# Reading a nanobody interface on a SLAP domain

The surface this nanobody covers combines neighboring strands, a short helix and adjoining loops, with aromatic side chains set among polar ones. It belongs to a SLAP domain-containing protein from Bacillaceae.

Target: MQNLTFESAWSKTISNKDRKQIERAFSDAVFDTVNSIYLSPLWQAINHKNHLLITVLIHNTTQQDLSFHNTKMRYIEGNQIVAEHSFTIPSLVIEPQTSMPWTFIFPVDSMRIRAALKNGKLEIVDSE

Starting nanobody: QVQLQESGGGLVQPGGSLRLSCAASGLISSDNYMSWYRQAPGKERELVATTTLTGSSTQYADSVKGRFTISRDNAKNTVSLQMNSLKPEDTAVYYCNLFLESGGRFSQYWGQGTQVTVSS

All structures and outcomes here are computed, and none has been tested at the bench. Numbering runs sequentially along each chain, without an antibody scheme. Each variant builds on the current lead, initially the starting design.

## 1. S29F

The binder's Ser29, in CDR1, has no stable target contact. Is the S29F variant predicted to bind more strongly or more weakly?

Result: More strongly, and it becomes the lead. Phe29 and the binder's Leu27 now both rest against target Thr13, probably burying surface that serine could not reach.

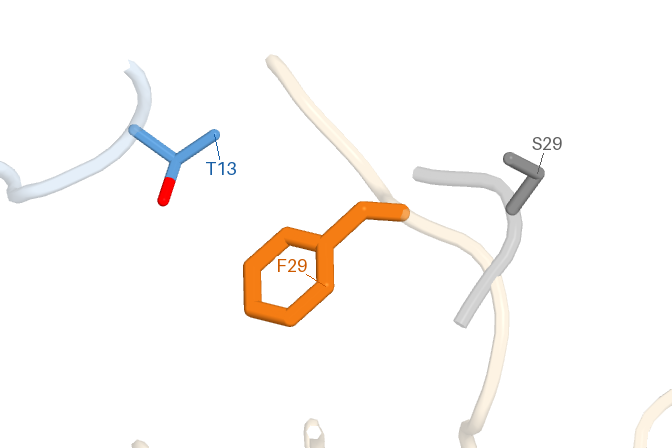
S29F beside target Thr13, with the old side chain gray, the new one orange and target residues blue. Throughout, dashed lines are the polar contacts of just the one model drawn; the description keeps to bonds found in a majority of the models.

## 2. S107R

In CDR3, Ser107 hydrogen-bonds to target Asp18. Following S107R, how does predicted binding compare with the current lead's?

Result: It is far worse, with no reliable docking. Arginine could in principle pair with aspartate, so the starting contact does not explain this.

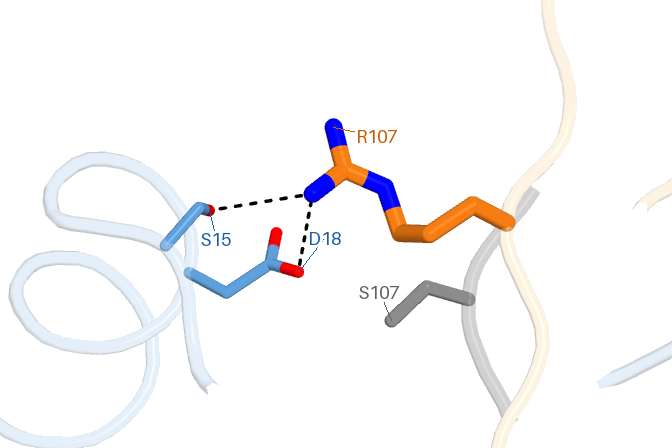
S107R with target Ser15 and Asp18.

## 3. R105A and F106Y

In CDR3, Arg105 touches target Trp10 and hydrogen-bonds to Thr13, while Phe106 nestles among target Trp43, Gln44, Ala45, Leu53 and Thr103. Would R105A with F106Y make a stronger or weaker candidate?

Result: Much weaker, the modelling suggests, and no clear placement emerges. A hydroxyl may suit Phe106's largely nonpolar niche poorly, though neither change is isolated.

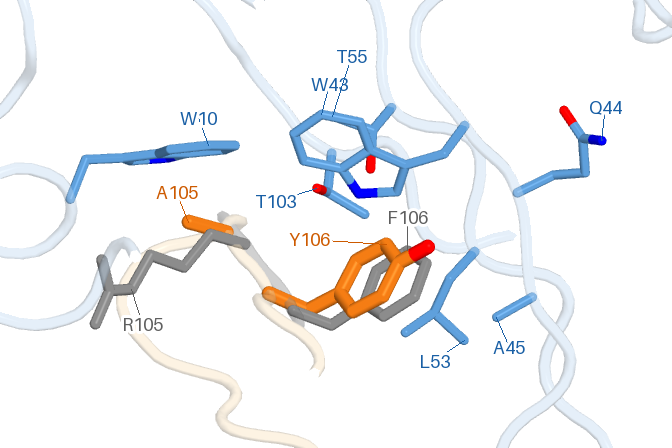
F106Y and R105A amid target Trp10, Trp43, Ala45 and Leu53.

## 4. G103P and G104S

CDR3's Gly103 grazes target Trp102, and Gly104 makes backbone hydrogen bonds to target Trp10 and Thr103. What happens to predicted binding with G103P and G104S?

Result: It improves, and both changes carry forward. Ser104 keeps the backbone bonds, hydrogen-bonds to target Glu7 and meets Trp102, while Arg105 reaches target Ile14. Pro103 only brushes the target, but replacing two glycines may steady the loop.

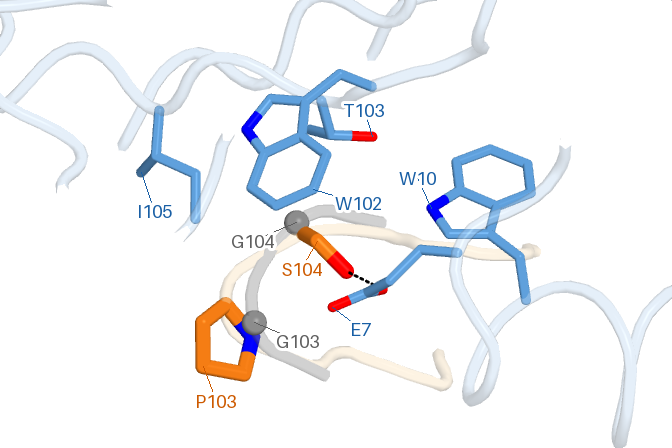
G103P and G104S near target Glu7, Trp10, Trp102 and Thr103.

## 5. F99L and S102F

CDR3's Phe99 lies against target Ala45, Asn47 and Leu53; Ser102 skims target Ile105. With F99L and S102F, is predicted binding stronger or weaker?

Result: Weaker. Leu99 retains only Leu53, Phe102 finds no lasting partner, and the contacts with target Glu7 and Ile14 disappear. Leucine may underfill the ring's space.

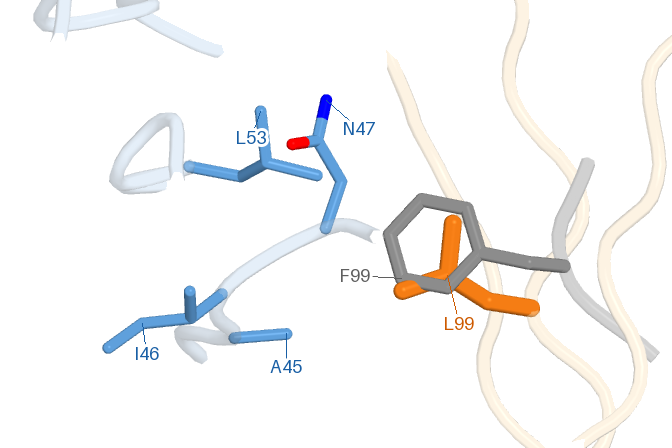
F99L with target Ala45, Asn47 and Leu53.

## 6. Q59Y and F106S

Gln59, in CDR2, just reaches target His48, while Phe106 fills its niche on the strands. How does the variant with Q59Y and F106S compare?

Result: It is predicted to bind far worse, without a dependable pose. Losing the well-packed ring is the likelier cause, although Q59Y may contribute.

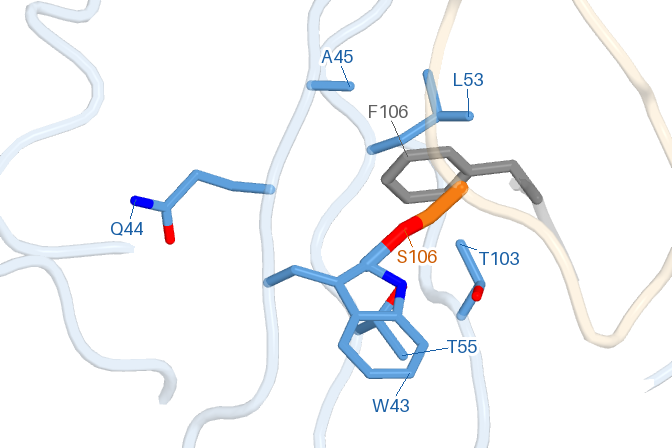
F106S among target Trp43, Gln44, Ala45, Leu53 and Thr103.

## 7. T50H and S104R

CDR2's Thr50 leans on target His48, and Ser104 hydrogen-bonds to target Glu7. Would T50H with S104R be a stronger or weaker candidate?

Result: Weaker, by prediction. His50 still meets His48 and Arg104 forms a salt bridge with Glu7, but a backbone bond to target Thr103 and the Ile14 contact go. Added bulk at either position may outweigh the charge pairing.

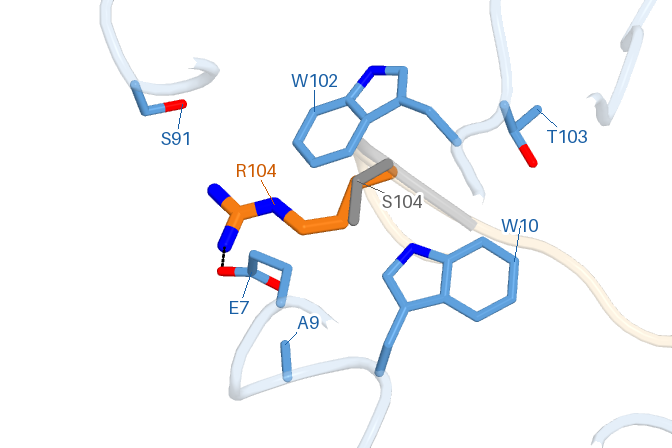
S104R near target Glu7, Trp10, Trp102 and Thr103.

## 8. R105S

The binder's Arg105 spans target Trp10, Thr13 and Ile14, hydrogen-bonding to Thr13. What does R105S do to binding?

Result: Predicted binding stays level, and the lead is unchanged. Ser105 touches only Trp10, so arginine's hydrogen bonds appear dispensable.

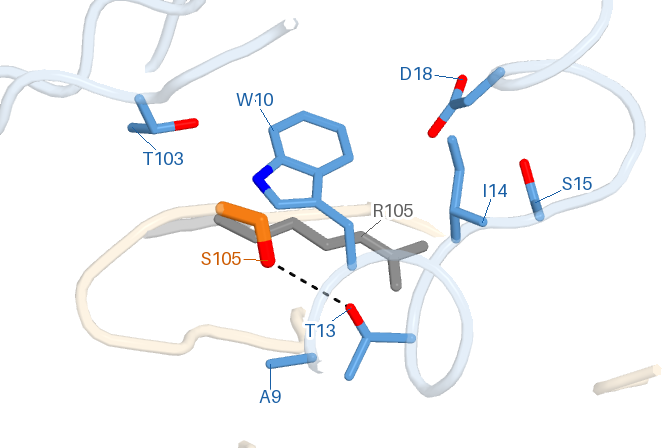
R105S with target Trp10, Thr13 and Ile14.

## 9. E101L and P103S

CDR3's Glu101 hydrogen-bonds to target Asn47 and touches Leu53; Pro103 grazes target Thr103 and Ile105. Stronger or weaker with E101L and P103S?

Result: Much weaker in the prediction, with no convincing complex. Leucine cannot make that hydrogen bond, and losing proline may loosen the loop.

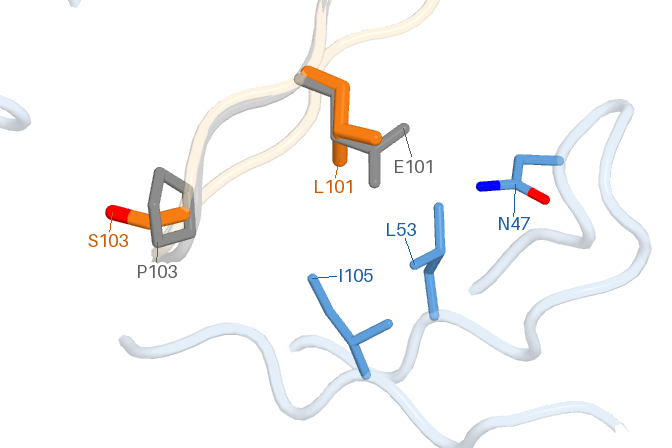
E101L and P103S near target Asn47, Leu53 and Ile105.

## 10. S104G and R105A

The side chains of Ser104 and Arg105 hydrogen-bond to target Glu7 and Thr13, respectively. After S104G and R105A, how does predicted binding compare?

Result: It is comparable, so the lead stays. Gly104 preserves the backbone bonds, Ala105 still touches target Trp10, and the binder's Tyr109 picks up target Ser15. The backbone seems to matter most here, and alanine's tolerance points toward F106Y as the problem in variant 3.

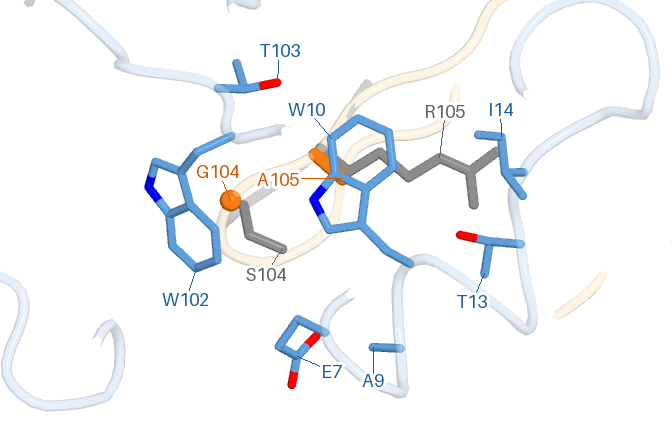
S104G and R105A beside target Glu7, Trp10, Thr13 and Thr103.

## 11. F99Y and R105G

Phe99 covers target Ala45, Asn47 and Leu53, while Arg105 lies along target Trp10, Thr13 and Ile14. Would F99Y with R105G be a stronger or weaker candidate?

Result: Far weaker, as modelled. The binder shifts: Tyr99 leaves Ala45 and hydrogen-bonds to Asn47, while Glu101 loses Asn47 and Leu53. Gly105 makes only glancing contact. The new hydroxyl may displace Glu101.

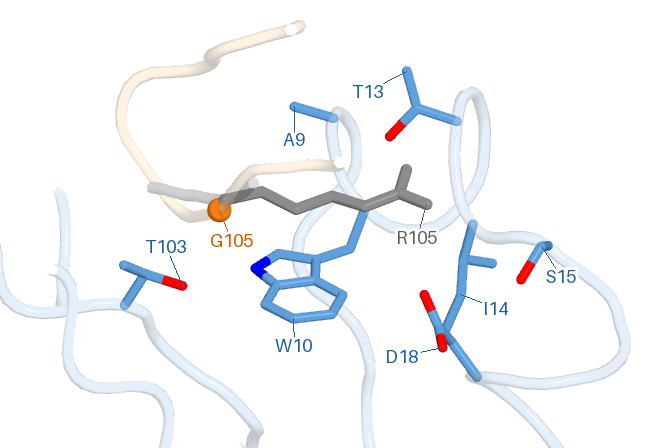
R105G with target Trp10, Thr13 and Ile14.

## 12. E101M and P103R

Glu101 bonds to target Asn47, and Pro103 sits lightly by target Thr103 and Ile105. What happens to predicted binding with E101M and P103R?

Result: It deteriorates sharply. Met101 keeps target Leu53 but loses the hydrogen bond, and Arg103 gains little. As in variant 9, either the missing bond or the missing proline could be responsible.

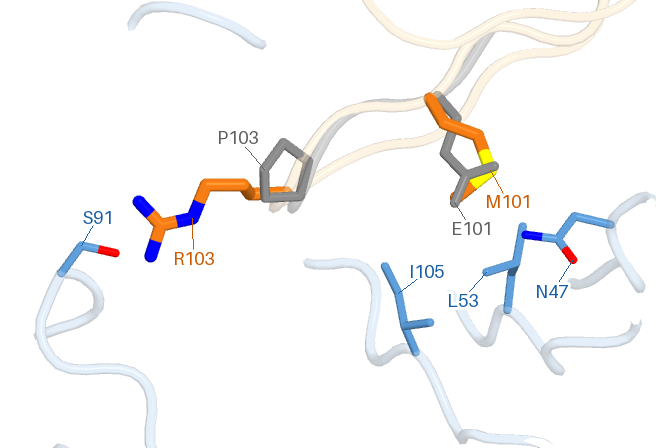
E101M and P103R near target Asn47, Leu53, Ser91 and Ile105.

## 13. Y33N and S104E

CDR1's Tyr33 rests on target His48, and Ser104 bonds to target Glu7. Do Y33N and S104E make predicted binding stronger or weaker?

Result: Weaker. Asn33 gains a hydrogen bond to His48, but Glu104 puts negative charge beside Glu7 and loses a backbone bond to target Thr103. Repulsion is plausible, as is a cost from removing the ring.

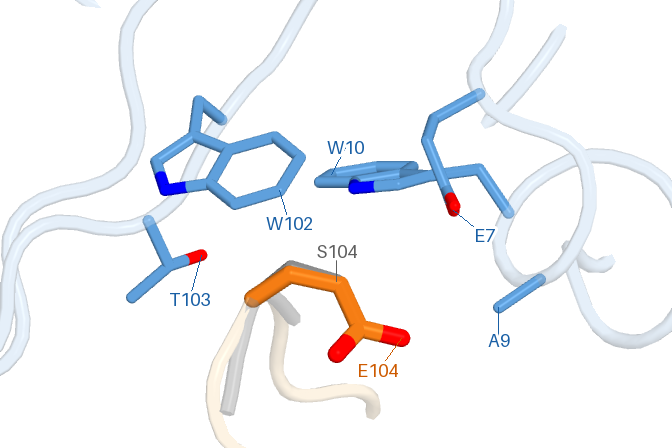
S104E near target Glu7, Trp10, Trp102 and Thr103.

## 14. T50S

The binder's Thr50 touches target His48. Following T50S, how does the variant compare?

Result: Predicted binding is about equal, and Thr50 stays. Serine loses the contact, which apparently contributes little.

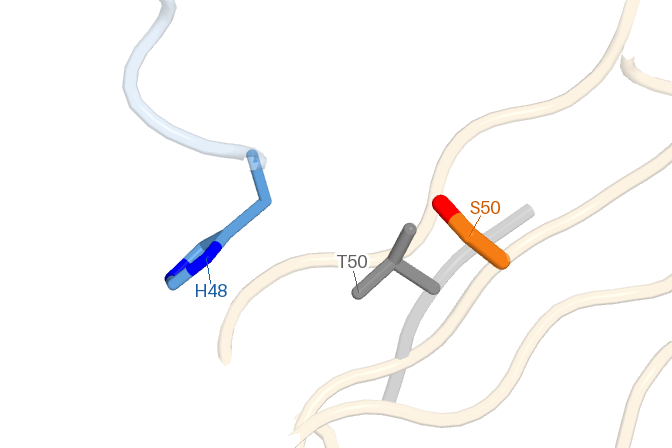
T50S beside target His48.

## 15. F99Y

The binder's Phe99 sits against target Ala45, Asn47 and Leu53. Would F99Y alone give a stronger or weaker candidate?

Result: Much weaker, according to the prediction, and no trustworthy pose forms. The hydroxyl probably has no room in the lead's arrangement, which could also account for variant 11.

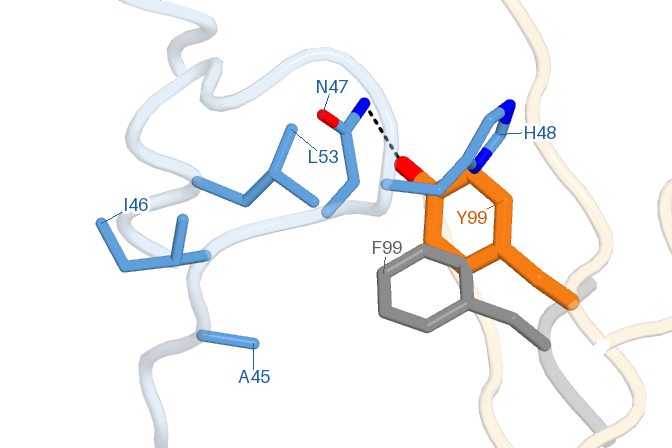
F99Y with target Ala45, Asn47, His48 and Leu53.

## 16. R105F and S107R

Arg105 contacts target Trp10, Thr13 and Ile14, while Ser107 now only brushes target Asp18. What happens to binding with R105F and S107R?

Result: It is predicted to improve, and both changes are kept. Phe105 covers the same three residues without hydrogen bonds. Arg107 forms a salt bridge with Asp18 and lies against target Trp43, and the binder's framework Glu44 pairs with target Arg114.

S107R fared badly in variant 2, so context matters. Removing nearby Arg105 may relieve charge crowding, or the changes at 103 and 104 may have repositioned the loop.

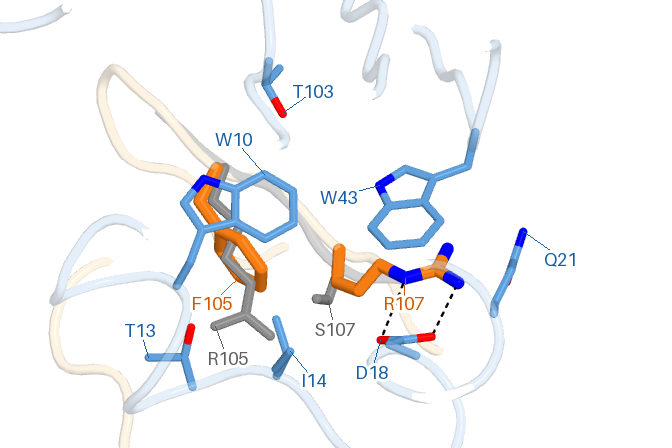
R105F and S107R among target Trp10, Thr13, Ile14, Asp18 and Trp43.

## What this target wants

The best design carries S29F, G103P, G104S, R105F and S107R. It is predicted to bind far better than the start, with moderate confidence in the interface.

Final nanobody: QVQLQESGGGLVQPGGSLRLSCAASGLIFSDNYMSWYRQAPGKERELVATTTLTGSSTQYADSVKGRFTISRDNAKNTVSLQMNSLKPEDTAVYYCNLFLESPSFFRQYWGQGTQVTVSS

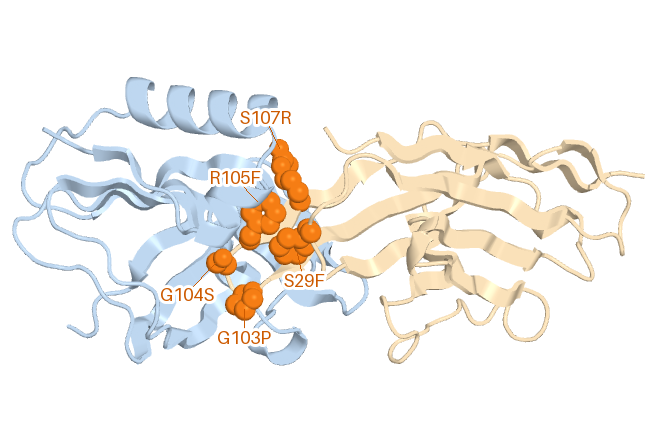
The final complex, with the target pale blue, the binder pale orange and changed side chains as orange spheres.

The predictions favor an interface carried by CDR3, with phenylalanines at binder positions 99 and 106 against the strands around target Ala45 and Leu53. They favor keeping Glu101, which bonds to target Asn47, together with Pro103, and a small residue at 104 whose backbone meets target Trp10 and Thr103.

Around that core, Phe29 helps beside target Thr13. Position 105 tolerates small side chains, but the best combination pairs Phe105 with Arg107 facing target Asp18.

The clearest thing to avoid is tyrosine at 99. Variants that shrink either core phenylalanine, add a hydroxyl at 106, put a large charged residue at 104, or replace Glu101 and Pro103 together are also disfavored, though each involved paired changes.